Side-chain requirements of a nanobody against an archaeal helix-turn-helix protein

A surface that mixes charged and oily side chains poses two problems at once. A binder must cover the nonpolar groups closely enough to exclude water, yet leave each nearby charge either solvated or paired. The site considered here, on an archaeal HTH iclR-type domain-containing protein, is such a surface, with acidic, aromatic and aliphatic residues on helices bordered by loops. Every structure and every verdict on binding comes from computation, and none from measurement.

Target sequence: MQKKWGTFCEIFGATPRNRALEFFLEMRGLDYTIGDIAKETGMNRATTYNTMEELIREEFIKPTRKVSGGQLYTLNLEKKEVKKLVEVFNKVLNKIVKNYK

Starting nanobody (VHH): EVQLVESGGGLVQAGGFLRLSCELRGSSKIFRLTAWFRQAPGKEREFVAGMLANGFTLEFVKGRFTISRDNAKSTVYLQMSSLKPEDTAIYFCARALYVSLSLGPERFDYWGRGTQVTVSS

Residues are numbered sequentially along each chain, without an antibody numbering scheme. In the starting model, the nanobody's CDR1 faces target F23, E26, M27 and E40. CDR2 reaches from target E26 to the helix bearing F89, L93 and V97, while CDR3 lies against the target's N-terminal segment and its I96, V97 and Y100. Each round makes replacements in the nanobody and is compared with the parent sequence, the best design up to that point.

(1) When I30→K and R32→L are introduced in CDR1, the predicted complex is weaker. In the parent, I30 rests on target M27 and E40. R32 lies against target F23, forms salt bridges with E26 and E40, and donates a hydrogen bond to the E40 backbone. Leucine can make none of these polar interactions, and lysine adds charge beside a methionine. The variant has no reliable pose, and either replacement could be responsible.

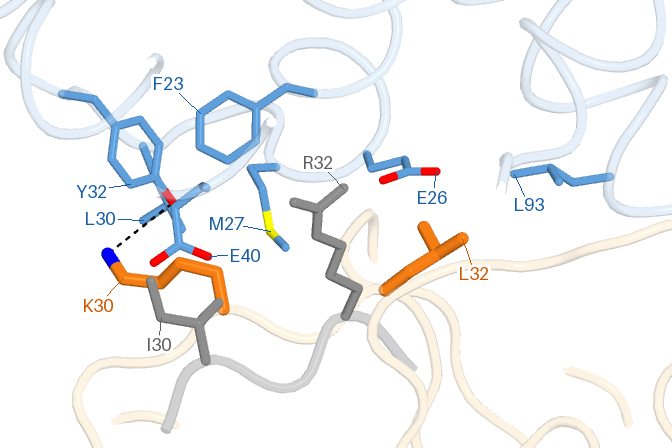
R32→L and I30→K near target F23, E26, M27 and E40, with old side chains gray, new ones orange and target residues blue. Throughout, dashed lines are the polar contacts of just the one model drawn; a bond that most other predictions lack is treated as absent in the text.

(2) The predicted effect of A53→M in CDR2 and G104→H in CDR3 is neutral. Methionine keeps the alanine's contact with target M27 and extends to L30, whereas histidine loses the glycine's marginal contact with target Y100. Both positions seem to have room for larger side chains, but the parent is retained.

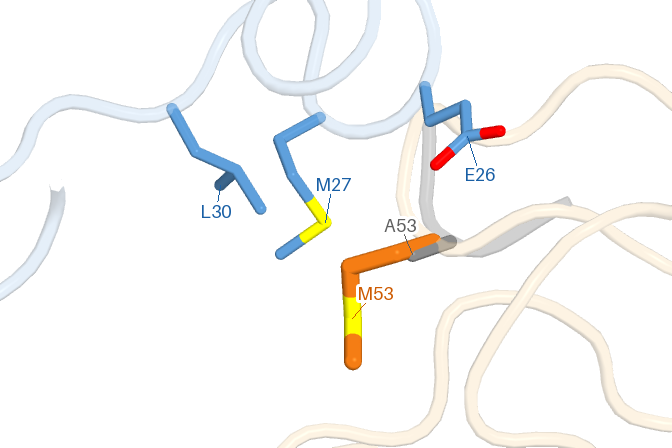
A53→M beside target E26, M27 and L30.

(3) Carrying R32→Q and N54→R, the nanobody is expected to bind less readily. The parent's N54, in CDR2, hydrogen-bonds to the backbone of target L25 and E26 and lies against M27 and R28. Arginine there may be too long and may repel target R28, while glutamine at 32 offers the glutamates no countercharge. No dependable pose emerges to separate these explanations.

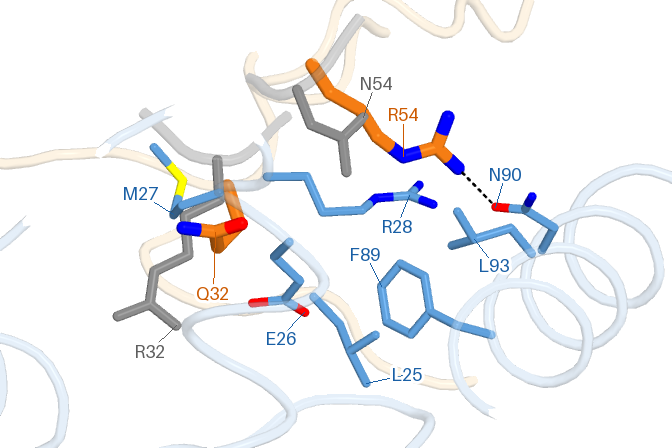
N54→R and R32→Q, with target L25, E26, M27 and R28 among the residues drawn.

(4) When L58→G is introduced in CDR2, the modelled complex is weaker. Leucine covers target L93 and V97, which lie one helical turn apart. Glycine removes that nonpolar cover and loosens the backbone, either of which could explain why the model no longer settles on a pose.

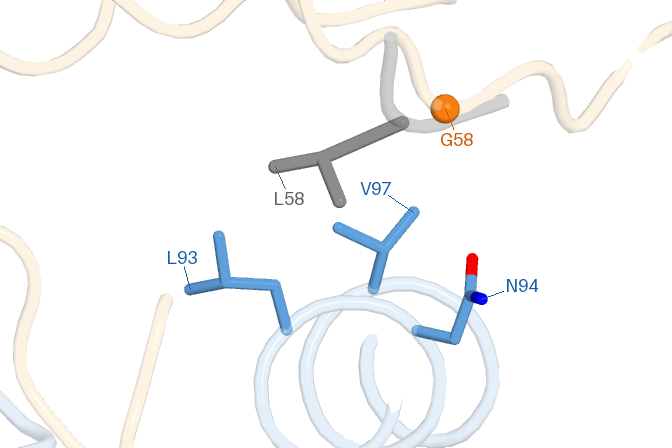
L58→G opposite target L93, N94 and V97.

(5) The computed effect of Y98→R and V99→R in CDR3 is detrimental. In the parent, Y98 lies against target K4, and V99 touches target E26 while sharing a backbone hydrogen bond with T7. Two long cations may crowd this region or repel the lysine-rich N-terminus of the target, although the variant's pose is too uncertain to tell.

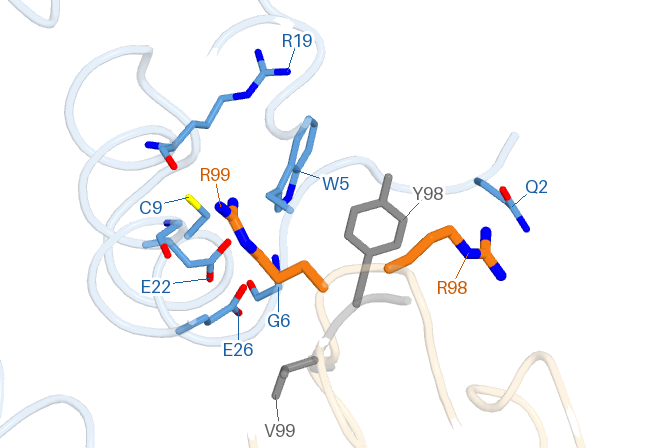
V99→R and Y98→R, laid onto the parent's pose, near target W5, R19, E22, F23 and E26.

(6) With R32→Y, the nanobody is predicted to bind less readily. Tyrosine could in principle pack against target F23 and donate a hydrogen bond, but it cannot form salt bridges with E26 and E40, and no convincing pose is found. Because this replacement stands alone, it points to the arginine itself, probably its charge and flexible reach, as important.

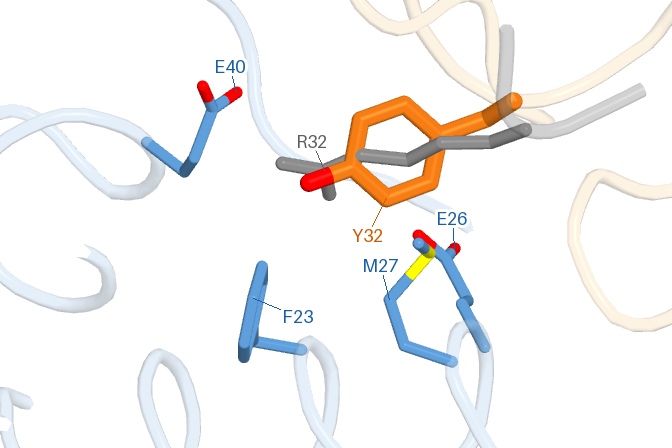
R32→Y among target F23, E26, M27 and E40.

(7) When R32→L and V99→I are introduced, the predicted complex is weaker. Isoleucine adds only one carbon beside target E26, but leucine again removes the partner of target E26 and E40, and the pose is unresolved. Loss of the arginine is a sufficient explanation, so little is learned about isoleucine.

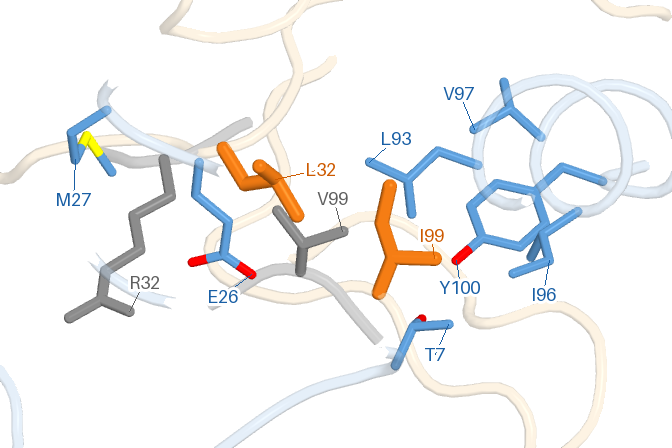
V99→I and R32→L, with target T7, E26, M27 and L93 among the residues drawn.

(8) The predicted effect of L58→M in CDR2 and L101→M in CDR3 is favorable, and this variant becomes the parent sequence. M58 keeps target V97 but leaves L93. M101 still packs against target T7 and I11, but loses contact with E10 and the backbone hydrogen bonds to T7 and E10. Nanobody N54 also loses a bond to the target E26 backbone. Flexible methionines may fit more easily, but these losses do not explain the gain, and neither replacement can be credited alone.

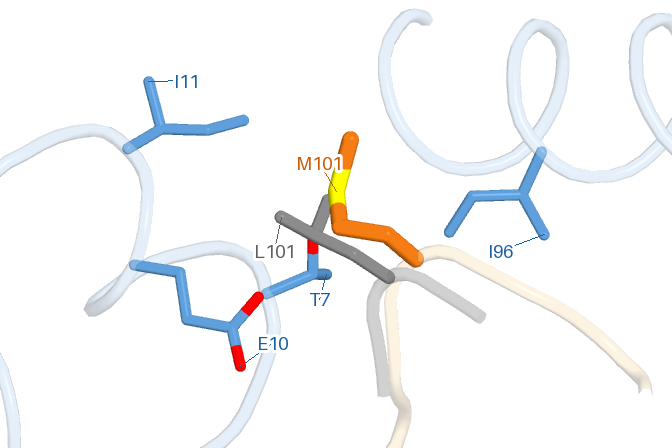
L101→M beside target T7, E10, I11 and I96.

(9) Bearing M58→I, the nanobody is expected to bind less readily. Methionine rests on target V97, whereas the isoleucine variant cannot be placed with confidence. Leucine and methionine both support a pose, so hydrophobicity alone seems insufficient, and branching next to the backbone may be the obstacle.

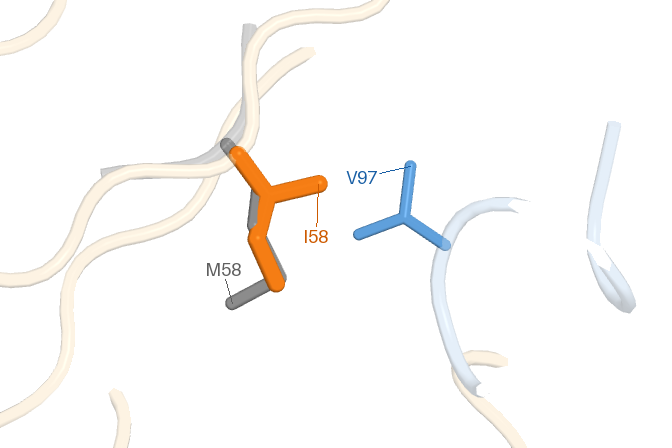
M58→I beside target V97.

(10) When L33→F in CDR1 and S102→G in CDR3 are introduced, the modelled complex is tighter, and both are carried forward. Position 33 has no persistent target contact before or after, and position 102 only grazes target I96. Elsewhere, nanobody R32 gains target M27, M58 regains L93, and framework E46 forms a salt bridge with target K101. The benefit is probably indirect, through the way the loops sit.

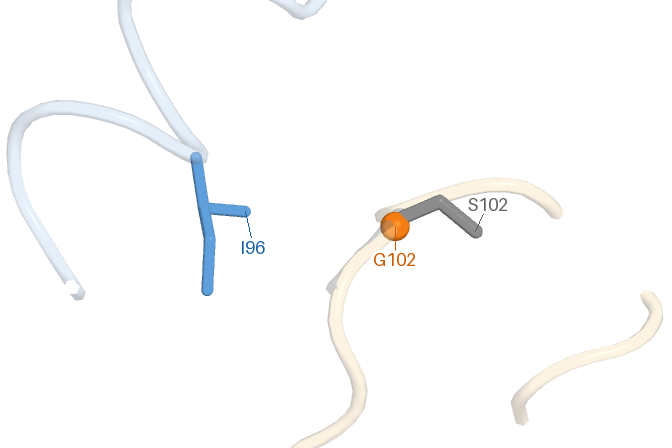
S102→G near target I96.

(11) The computed effect of V99→A and R107→N in CDR3 is favorable, giving a new parent sequence. The pose shifts. Alanine keeps a backbone hydrogen bond to target E26 but gives up the valine's packing there and its bond to T7, while position 107 remains off the target. Nanobody R32 exchanges target E26 for E40 as its salt-bridge partner and leaves F23. Nanobody L52 gains target E26, and M58 gains I96. A smaller residue at 99 may permit this reseating, though the asparagine could also contribute.

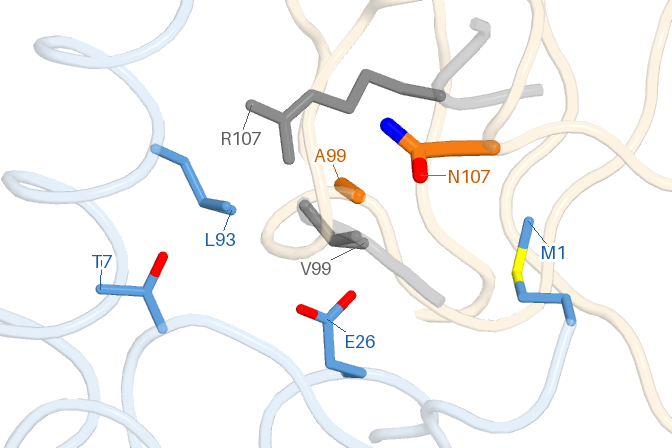
V99→A and R107→N, with target M1, T7, E26 and L93 drawn.

(12) With P105→E in CDR3, the nanobody is predicted to bind far less readily. Neither residue holds a contact with the target, yet nanobody E46 loses its salt bridge to target K101 and M58 leaves I96, while L52 gains F89. Proline restricts the backbone and may hold CDR3 in shape, although the added charge could also matter.

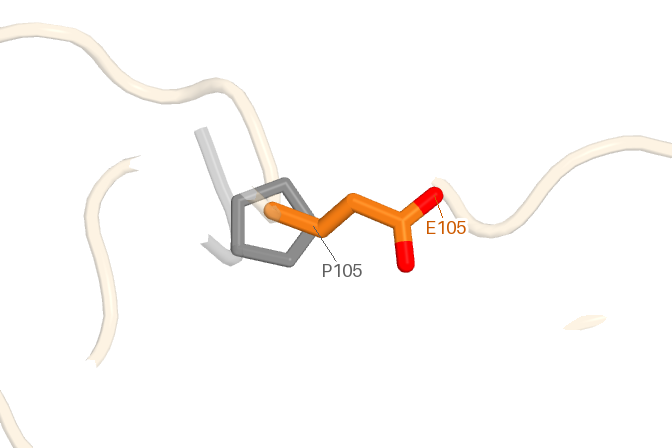
P105→E, with no target residue close enough to be drawn.

(13) When K29→S in CDR1 and M58→F in CDR2 are introduced, the predicted complex is much weaker. Serine loses the lysine's glancing contact with target D36. Phenylalanine covers target L93 and V97 but no longer I96, and the nanobody's E46 and L52 lose target K101 and E26, respectively. A rigid ring may fit this helix poorly, but removing a cation near D36 may also be costly.

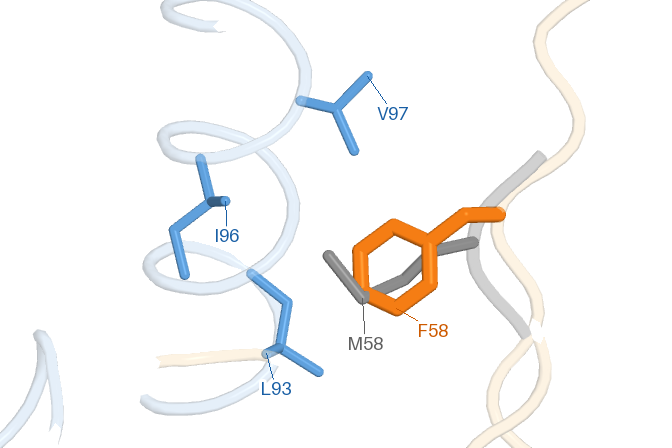
M58→F against target L93, I96 and V97.

(14) The modelled effect of I30→H in CDR1 and L97→E in CDR3 is detrimental. Isoleucine touches target M27, Y32, D36 and E40, of which histidine keeps only Y32. Glutamate replaces a leucine that merely brushes the target, reaching target Q2 but placing a negative charge near E40. Lost packing and repulsion are both plausible causes, and new contacts from nanobody F60 and Y98 do not compensate.

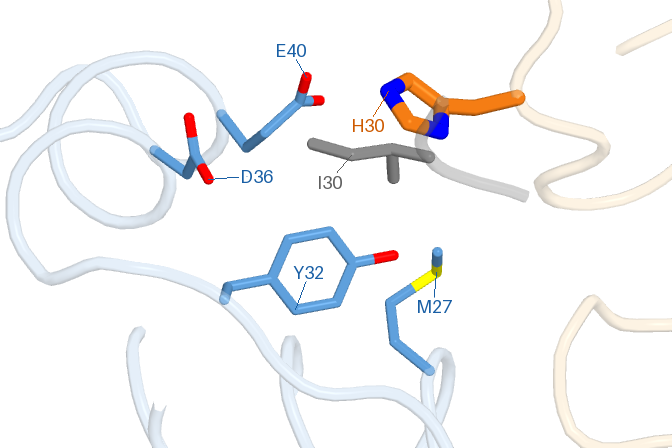
I30→H near target M27, Y32, D36 and E40.

(15) Given Y98→I and M101→P in CDR3, the nanobody is expected to bind far less readily. Tyrosine lies among target W5, E22, F23 and E26, an environment suited to an aromatic ring with a polar tip. Isoleucine meets target K3 and K4 instead. Proline gives up the methionine's packing on target K4 and W5, and it constrains the backbone. The pose shifts and nanobody M58 leaves target L93 and I96, losses that a restored salt bridge from R32 to target E26 does not offset. The individual contributions are unknown.

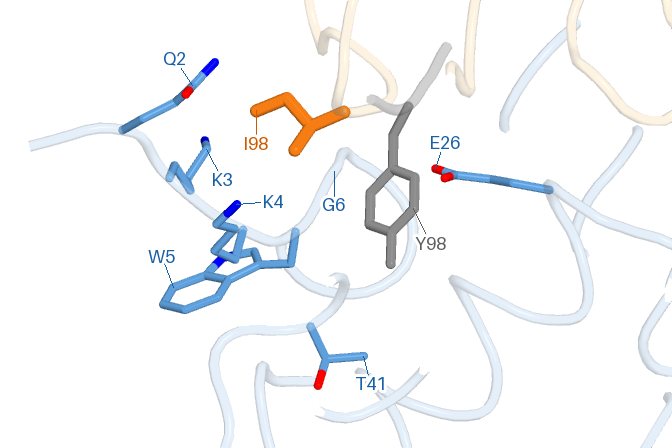
Y98→I near target K3, K4, W5 and E26.

(16) When S28→V is introduced in CDR1, the predicted complex is tighter, and the variant becomes the parent sequence. Neither side chain maintains contact with the target. Nanobody R32 nevertheless regains target F23, while N54 moves its hydrogen bond from the backbone of target L25 to that of R28 and packs against L30. Valine may act by favoring a different CDR1 conformation.

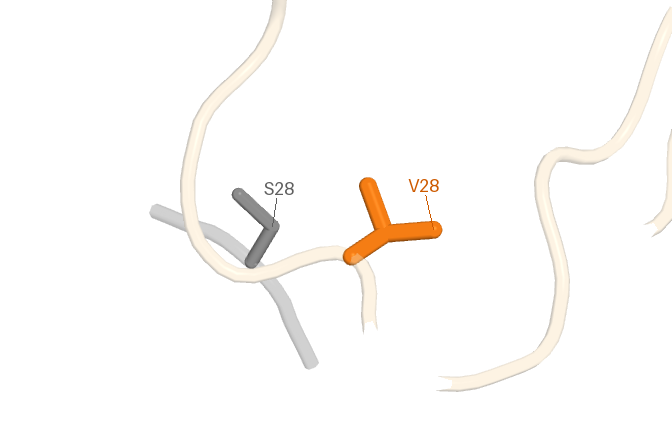
S28→V, with no target residue near enough to be shown.

(17) The computed effect of D109→N in CDR3 is strongly detrimental. Aspartate only skims target Q2, and asparagine makes no lasting contact. Nanobody I30 loses target D36, and N54 returns to the target L25 backbone, giving up R28 and L30. The two side chains are similar in size, so the carboxylate may help organize the loops, but so slight a direct contact does not explain the size of the loss.

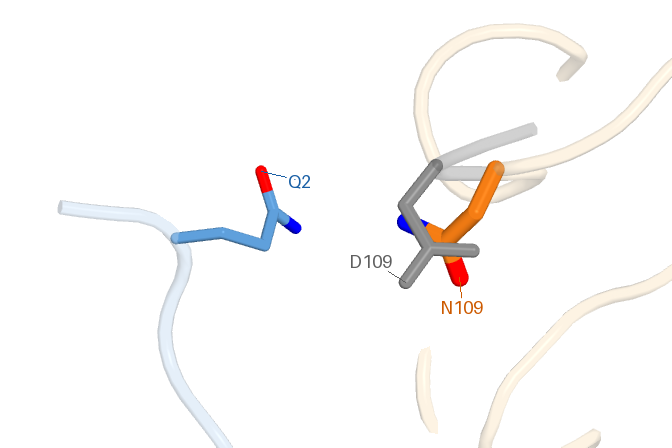
D109→N near target Q2.

The best design is that of round 16, which is predicted to bind far better than the starting nanobody and has a confidently modelled interface. It carries S28→V, L33→F, L58→M, V99→A, L101→M, S102→G and R107→N.

Final sequence: EVQLVESGGGLVQAGGFLRLSCELRGSVKIFRFTAWFRQAPGKEREFVAGMLANGFTMEFVKGRFTISRDNAKSTVYLQMSSLKPEDTAIYFCARALYASMGLGPENFDYWGRGTQVTVSS

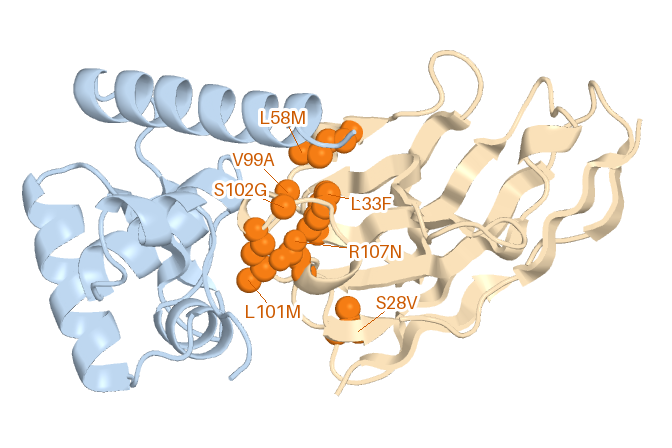
The final complex, with the target pale blue, the nanobody pale orange and the side chains that differ from the start as orange spheres.

Against the acidic part of this target, the predictions favor arginine at nanobody position 32, paired with target E40 and packed on F23 and M27. Every variant lacking it loses a reliable pose. Beside it, nanobody K29 pairs with target D36, and aliphatic I30 covers target Y32, D36 and E40. In CDR2, a compact polar N54 bonds to the target R28 backbone. In CDR3, the favored arrangement has an aromatic Y98 among target W5, E22, F23 and E26, followed by small A99 and S100, which hydrogen-bond to target E26, and by M101 against target K3.

On the hydrophobic helix, the predictions favor a flexible nonpolar residue, such as methionine, at nanobody position 58, against target L93 and V97. Nanobody L52 and L103 extend this cover, and framework F47 and F60 meet target Y100. Away from the main contacts, the models favor V28, P105 and D109 in the nanobody, probably for loop shape.

The models disfavor glycine or isoleucine at 58, glutamate at 105 and asparagine at 109. Phenylalanine at 58, an acid near target E40, arginines at 54, 98 or 99, and proline at 101 also merit caution, although each is tested only alongside another replacement.